# Mutating a minibinder against a GntR family regulator

The starting design was a helical, 90-residue minibinder that laid its first two helices against a GntR family transcriptional regulator from *Anaerotruncus colihominis*.

Target sequence: MGKQLTKVNEVYEYLMSELIQRNYKSGERLVISQISKKCNTSETPVREALRMLESDGYVKISANRGAIVVGFTRETILNIAEVKSVLGGYATRVCIDYLSPNDIRELYNINEQMYAALENNEVDLYSELNFLFHNTIYEHLPNADLLDLIHKVWDKWHFTTRVFSVTPQRMASSYQEHLTILSMIEKKMYKEVEEYVRQHKSKALFDWSEDFPSETIIK

Starting binder: RRYYFFFLKRLFKKAIPRLEAAKADGTKKGKKKFPMLVKIAARILRFMSRSIRRSSDDDDDDDDDDDEELKEMLKTLKSLTDDYADKLKK

The two are predicted to dock like this:
């Protein structure tokens, strides 16, 4: 009993997973009693988890004891992408000194699996492997506060994963960009990898925003 | 923190229905997909195993529950792989 994670954290993780997987649509009401039943818990930890999700910007608490799933606008998505690129660039630079040759070999293997998934039209799996690639790097960060911020930004970005579903050409170029990142890591190109990762994300914003159809903007 | 482990678990759960669909698909496309998906699922499980070992340096009993989940996932992947091999013989 005292060795388990709190019920609040368990409910938070469950709801975050459901939100990321889009099992709740924008504007949908989250009913506390239904969540309590699904998580086999009382309503108190559900309310606490919803307050955490509201603080993180995923829901708005409803006066009638539930929450409403927040929709993302194009502007919000672009703002999240900018923060992600800045933090990701610096984090990748820091991780150069914490990645072993074996860690780098595993990152090359993840990237090869991304290419194989794309070749086999597994677009959603490709997107998840892209998250795996970057988060495997960040797990080597010594600064726990930076890692926590990166996790929060990537959760929000994961919540809006449609970016990769919209542009298959962008997904193919991500494979090549990962090879460049890994080469810079191996060569210990600290400033160059930070700027490359930051620009990689900024370029993706330009390509994505110029081609982004209005019907895919979430309000 | 367990963020990385939770992410790996979600990814593995997404891979399972894709494995099942590829196993059921007798076309050349399905036969190409199944081994690719097995490699991805196996890598996810290896990363989960590493994540558990990093946490177990704390001598925390919570790792026993994570080990049991990993064993169950390994059994699931092995079962799918064995069923597929048997299906190819027929």
């Amino acid at each position: 009993m005292g060795k388990q994670l709190t019920k609040v954290n368990e409910v938070y993780e469950y709801l975050m997973s459901e939100l990321i997987q889009r099992n709740y649509k924008s504007g949908e009401r989250l009913v506390i009693s239904q969540i309590s039943k699904k998580c086999n818990t009382s309503e108190t930890p559900v309310r606490e988890a919803l307050r955490m999700l509201e603080s993180d910007g995923y829901v708005k608490i409803s006066a009638n004891r539930g929450a409403i799933v927040v929709g993302f606008t194009r502007e919000t998505i672009l703002n999240i992408a900018e923060v992600k690129s800045v933090l990701g660039g610096y984090a990748t630079r820091v991780c150069i000194d914490y990645l072993s040759p074996n860690d780098i070999r595993e990152l090359y293997n993840i990237n090869e699996q991304m290419y194989a998934a794309l070749e086999n039209n597994e677009v959603d799996l490709y997107s998840e492997l892209n998250f795996l690639f970057h988060n495997t790097i960040y797990e080597h960060l010594p600064n726990a506060d930076l890692l926590d911020l990166i996790h929060k930004v990537w959760d929000k970005w994961h919540f809006t994963t449609r970016v990769f579903s919209v542009t298959p050409q962008r997904m193919a170029s991500s494979y090549q960009e990962h090879l460049t990142i890994l080469s810079m890591i191996e060569k210990k190109m600290y400033k160059e990898v930070e700027e490359y990762v930051r620009q990689h994300k900024s370029k993706a914003l330009f390509d994505w925003s110029e081609d982004f159809p209005s019907e895919t903007i979430i309000k | 923190r367990r963020y990385y482990f939770f992410f790996l678990k979600r990814l593995f759960k997404k891979a399972i229905p894709r494995l099942e669909a590829a196993k059921a698909d007798g076309t050349k496309k399905g036969k190409k997909k199944f081994p690719m998906l097995v490699k991805i699922a196996a890598r996810i499980l290896r990363f989960m195993s590493r994540s558990i070992r990093r946490s177990s340096d704390d001598d925390d009993d919570d790792d026993d529950d994570d080990d049991e989940e990993l064993k169950e996932m390994l059994k699931t992947l092995k079962s799918l792989t064995d069923d597929y091999a048997d299906k190819l013989k027929k």

Helix 1 set aromatic side chains against target F131, L132 and H151, and paired positive charges with target E122, D124 and E128. Helix 2 ran alongside, reaching from target E122 to E106.

All structures and binding effects described here were computed, not measured. Each variant was built on and compared with the best design so far, called the reference. Mutations always refer to the binder.

## Y4→L + L11→M

Binder Y4 lay against target L132, N135, T136 and E139, while L11 touched target E128. Predicted binding was about the same, and neither mutation was kept. In a shifted pose, L4 met target F131 and H151, and M11 added target F131 and L132, perhaps offsetting the tyrosine's lost contacts.

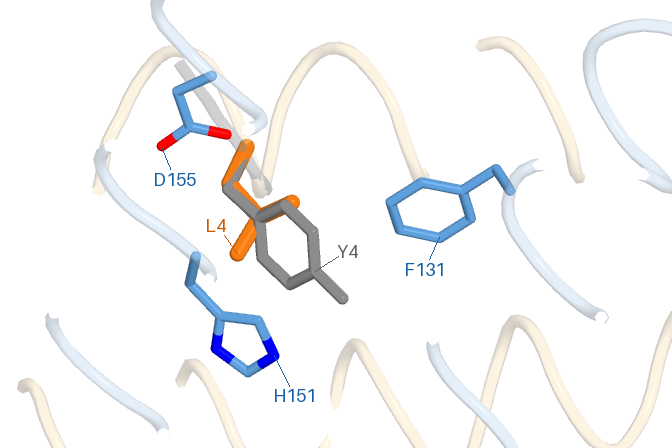
Y4→L near target F131, H151 and D155, with the old side chain gray, the new one orange and target residues blue. Here and below, any dashes link polar atoms that lie close in one sampled model; the description keeps to bonds found in a majority of the models.

## R10→Y + I40→V

Binder R10 formed a salt bridge with target E128 and a hydrogen bond with H158; I40 touched target Q113, L125 and L129. Predicted binding was stronger, making this the reference. The binder shifted, with Y10 resting on target I20 and hydrogen-bonding to R162, and V40 meeting target L132. A ring may suit the hydrophobic I20 surface, though neither mutation was tested alone.

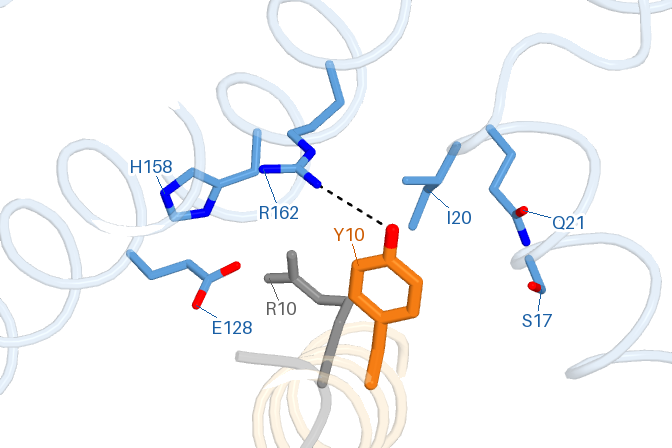
R10→Y among target I20, E128, H158 and R162.

## K29→E + K33→I

Binder K29 grazed target N120, and K33 paired with target E122. The variant was set aside with weaker predicted binding. E29 stayed peripheral and I33 found no steady partner. Removing positive charges and adding a negative one near an acidic residue probably hurt.

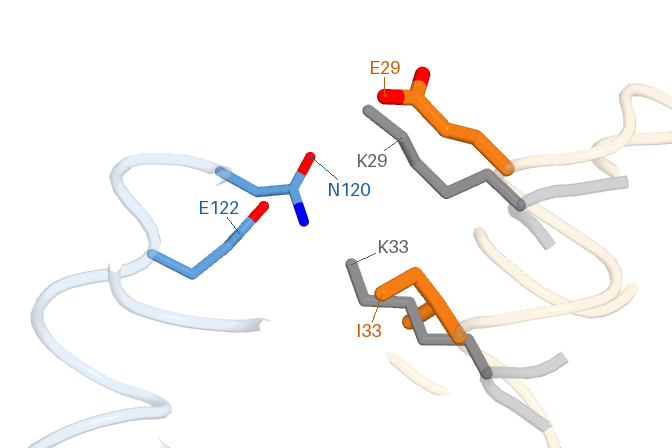
K29→E and K33→I beside target N120 and E122.

## K14→L + R50→E

Binder K14 bridged target D124 and E128, while R50 brushed target E139. Predicted binding weakened, so the reference stood. L14 touched target L125, and E50 made no lasting contact. A hydrophobic contact apparently could not repay the lost charge attraction.

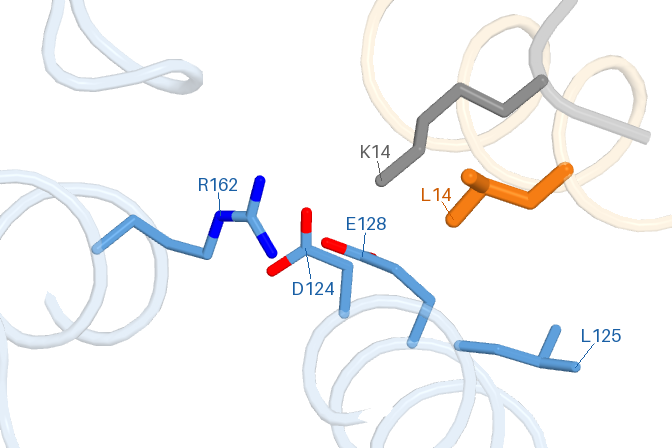
K14→L near target D124, L125, E128 and R162.

## F7→A + R18→F

Binder F7 nestled against target F131 and H158; R18 touched target L125 and paired with E128. Predicted binding was far weaker, and both mutations were dropped. The binder could not be placed reliably, so no new contacts explain the result, although losing a ring and a salt bridge together is a plausible cause.

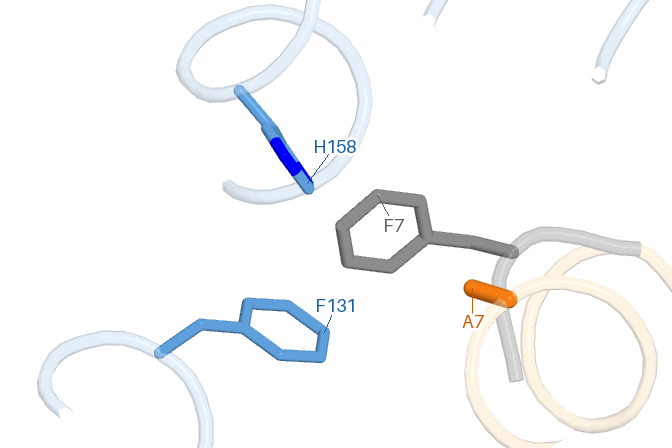
F7→A beside target F131 and H158.

## Y3→F + K33→F

Binder Y3 sat against target M16, I20, Y58 and D155, and K33 paired with target E122. With stronger predicted binding, this variant became the reference. F3 kept the tyrosine's neighbors and added target H158, while F33 spread over target N120, E122 and L125. The ring may compensate for the salt bridge by reaching a surface isoleucine missed, but either mutation could account for the gain.

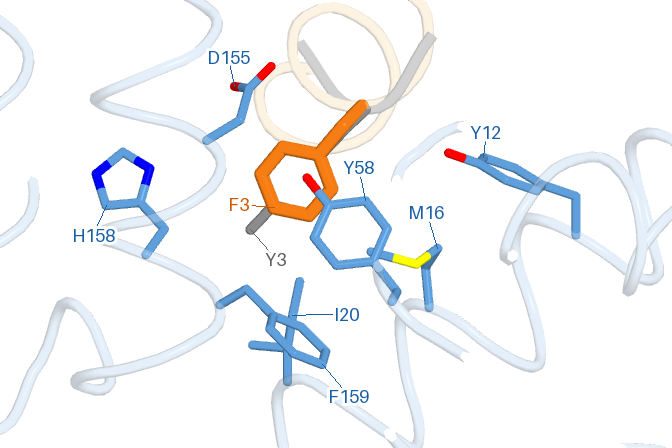
Y3→F among target M16, I20, Y58, D155 and H158.

## R18→L + K39→N

Binder R18 contacted target L125 and E128, while K39 only skimmed target Q113. Predicted binding became much weaker, and the pair was discarded. L18 touched target E122 instead, and N39 remained marginal. The lost salt bridge to E128 seems the likelier cause.

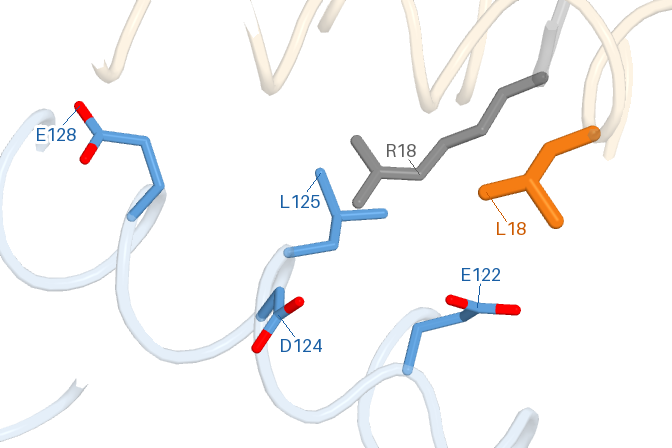
R18→L near target E122, D124, L125 and E128.

## F7→G + K14→V

Binder F7 rested on target F131 and H158, and K14 paired with target D124 and E128. The reference stayed, as predicted binding was far weaker. Both replacements made only glancing contact, and binder F3 left target M16 and I20 as the pose moved. Besides the lost ring and charge, glycine may have loosened the helix.

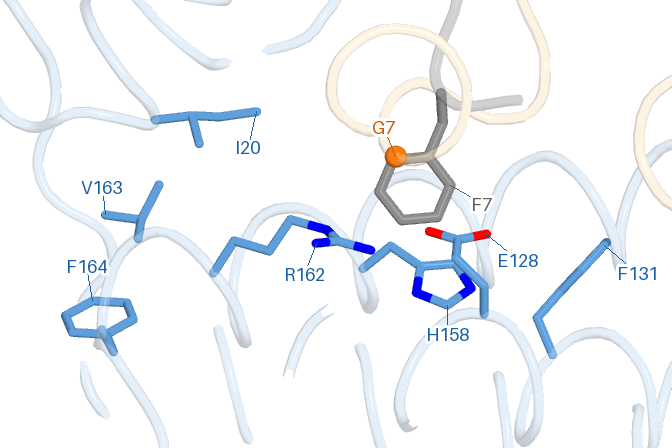
F7→G among target I20, E128, F131 and H158.

## M36→T + F47→S

Binder M36 touched target Q113, while F47 covered target L132, N135, T136 and E139. Much weaker predicted binding ruled this variant out. T36 retained its partner, but S47 offered only a hydrogen bond to target E139. Serine was probably too small to replace the ring's broad contact.

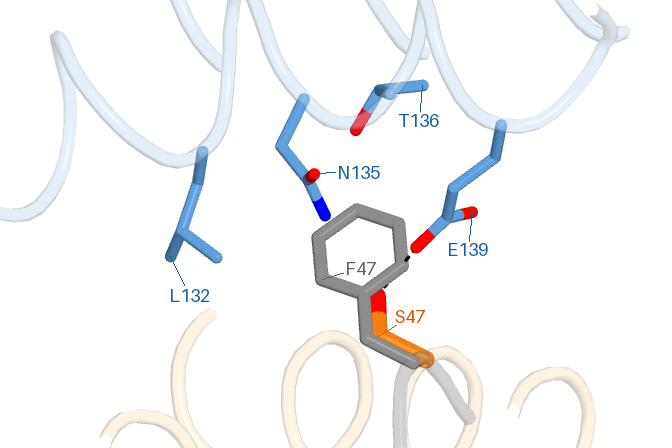
F47→S beside target L132, N135, T136 and E139.

## R2→F + F47→S

Binder R2 leaned on target Y12 and M52, and F47 covered the patch around target L132. Predicted binding was far weaker, and neither change survived. No dependable pose emerged to explain why. Both variants carrying F47→S suffered badly, which implicates it without isolating it.

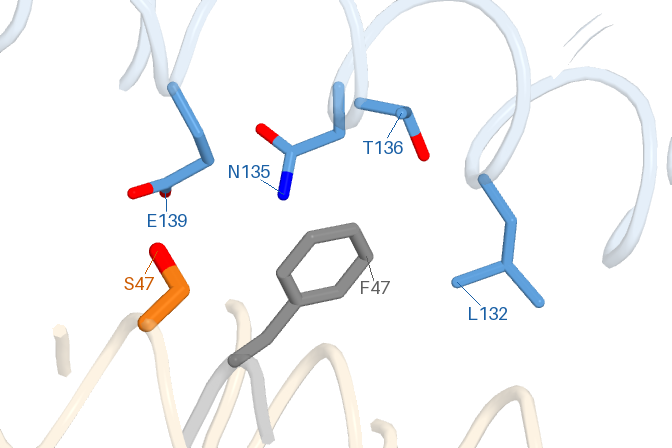
F47→S overlaid on the reference pose, with target L132, N135, T136 and E139.

## F6→M + F7→Y + K39→Q + D65→R

Binder F6 touched target E13, M16, S17 and I20, and F7 met target F131 and H158. Binder K39 and D65 grazed target Q113 and T6, respectively. Predicted binding came out stronger, and all four mutations entered the reference.

M6 kept most of the old contacts. Y7 held its place and added a hydrogen bond to target H158, Q39 hydrogen-bonded to target N109 and Q113, and R65, on helix 3, formed a salt bridge with target E13. Adding polar partners while preserving packing plausibly helped, though the contributions cannot be separated.

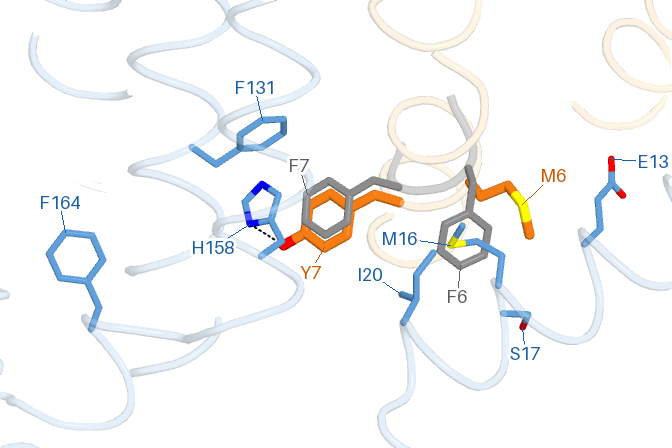
F6→M and F7→Y with target E13, M16, S17, F131 and H158.

## A21→K + D62→F

Binder A21 had no steady partner, and D62 hardly reached target N9. Predicted binding was essentially unchanged, so the reference remained. Neither new side chain engaged the target consistently, suggesting that both lay outside the main interface.

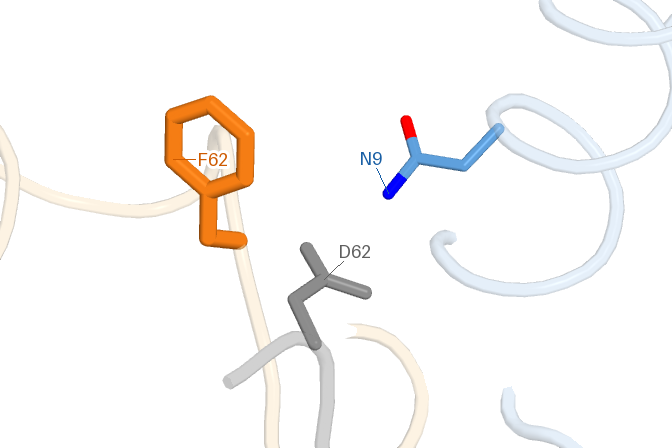
D62→F near target N9.

## Y7→F + R18→A + F33→I + R46→K

Binder Y7 hydrogen-bonded to target H158, R18 paired with target E128, F33 covered target A116, N120 and E122, and R46 brushed target T136. This combination gave far weaker predicted binding and was dropped. F7 still touched H158 without the hydrogen bond, while the other three replacements lacked steady contacts. Since phenylalanine had served at position 7 earlier, the losses at 18 and 33 may matter more.

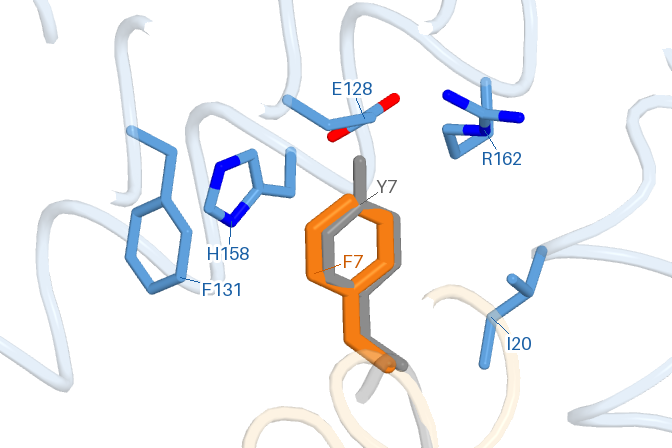
Y7→F among target I20, E128, F131, H158 and R162.

## Y4→G + Y7→W

Binder Y4 touched target F131 and H151 and hydrogen-bonded to N135 and E139; Y7 engaged target F131 and H158. Predicted binding hardly changed, and the variant was not adopted. G4 retained a backbone hydrogen bond to target D155, while W7 bonded to target H158 and reached I20 and R162. Either the larger ring compensated, or Y4 mattered less than its contacts suggested.

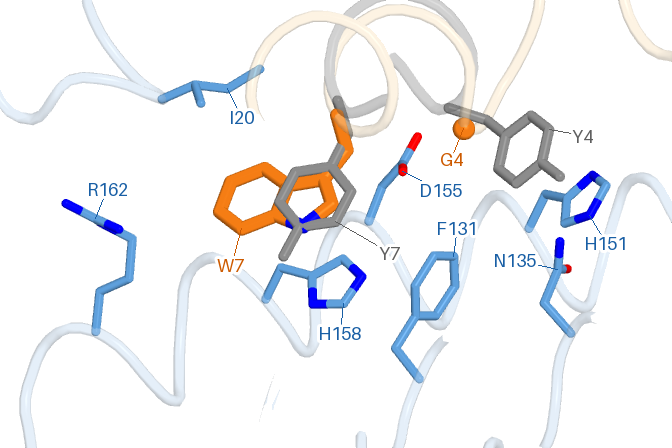
Y4→G and Y7→W with target I20, F131, N135, D155 and H158.

## L11→Y + K29→H + R43→M + I44→W

Binder L11 touched target E128 and F131, and I44 touched target L132. Binder K29 and R43 formed salt bridges with target E122 and E106, respectively. Predicted binding was much weaker, leaving the reference in place. Y11 reached target H158 and W44 spread onto target E128 and F131, but both salt bridges vanished and the pose shifted. The larger rings may have crowded the interface.

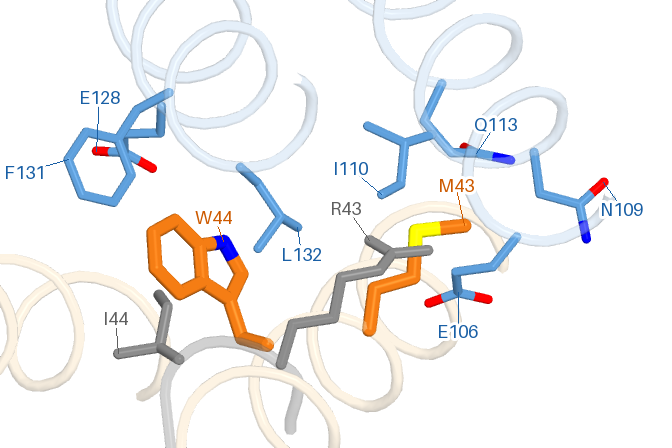
R43→M and I44→W with target E106, I110, Q113, F131 and L132.

## K29→R + R43→Q

Binder K29 contacted target N120 and E122, while R43 engaged target E106, I110 and Q113. Predicted binding held about level, and the mutations were not retained. R29 preserved the salt bridge and added a hydrogen bond to target N120, whereas Q43 made little contact. R43 may therefore be dispensable, unless R29 masked its loss.

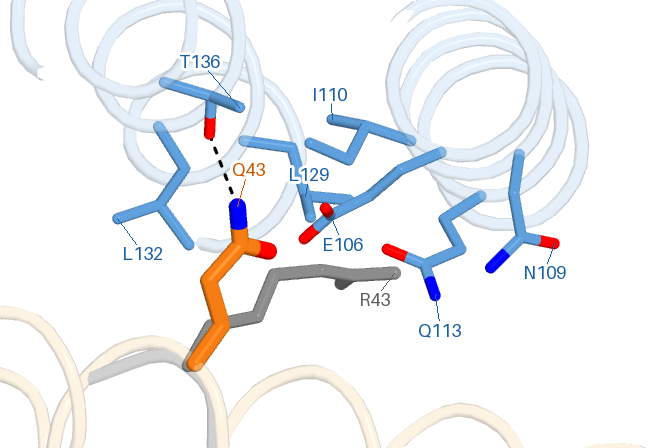
R43→Q near target E106, I110, Q113 and T136.

## The resulting design

The best design carried Y3→F + F6→M + F7→Y + R10→Y + K33→F + K39→Q + I40→V + D65→R. Its predicted binding was far stronger than the starting design's, and its interface was modelled with confidence.

Final binder: RRFYFMYLKYLFKKAIPRLEAAKADGTKKGKKFFPMLVQVAARILRFMSRSIRRSSDDDDDDDDRDDEELKEMLKTLKSLTDDYADKLKK

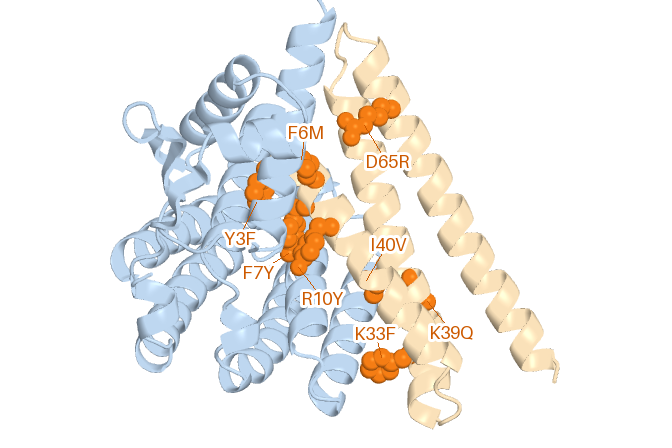
The final complex, with the target pale blue, the binder pale orange and mutated side chains as orange spheres.

## What this target wants

Because mutations always came in groups, preferences at single positions remain inferences. The predictions favor aromatic residues along both main binder helices: position 3 against target M16, I20 and Y58, position 7 against target F131 and H158, position 10 against target I20, position 33 near target N120, and position 47 over target L132 and T136.

They also favor positive charges at binder positions 14 and 18, facing target E128, and probably at 29, facing target E122. Glutamine at 39 and arginine at 65 may add polar support, while positions 4 and 43 appear more forgiving.

The predictions argue against shrinking the binder's rings at 7 or 47, neutralizing 14 or 18, placing isoleucine at 33, or enlarging 11 and 44 together.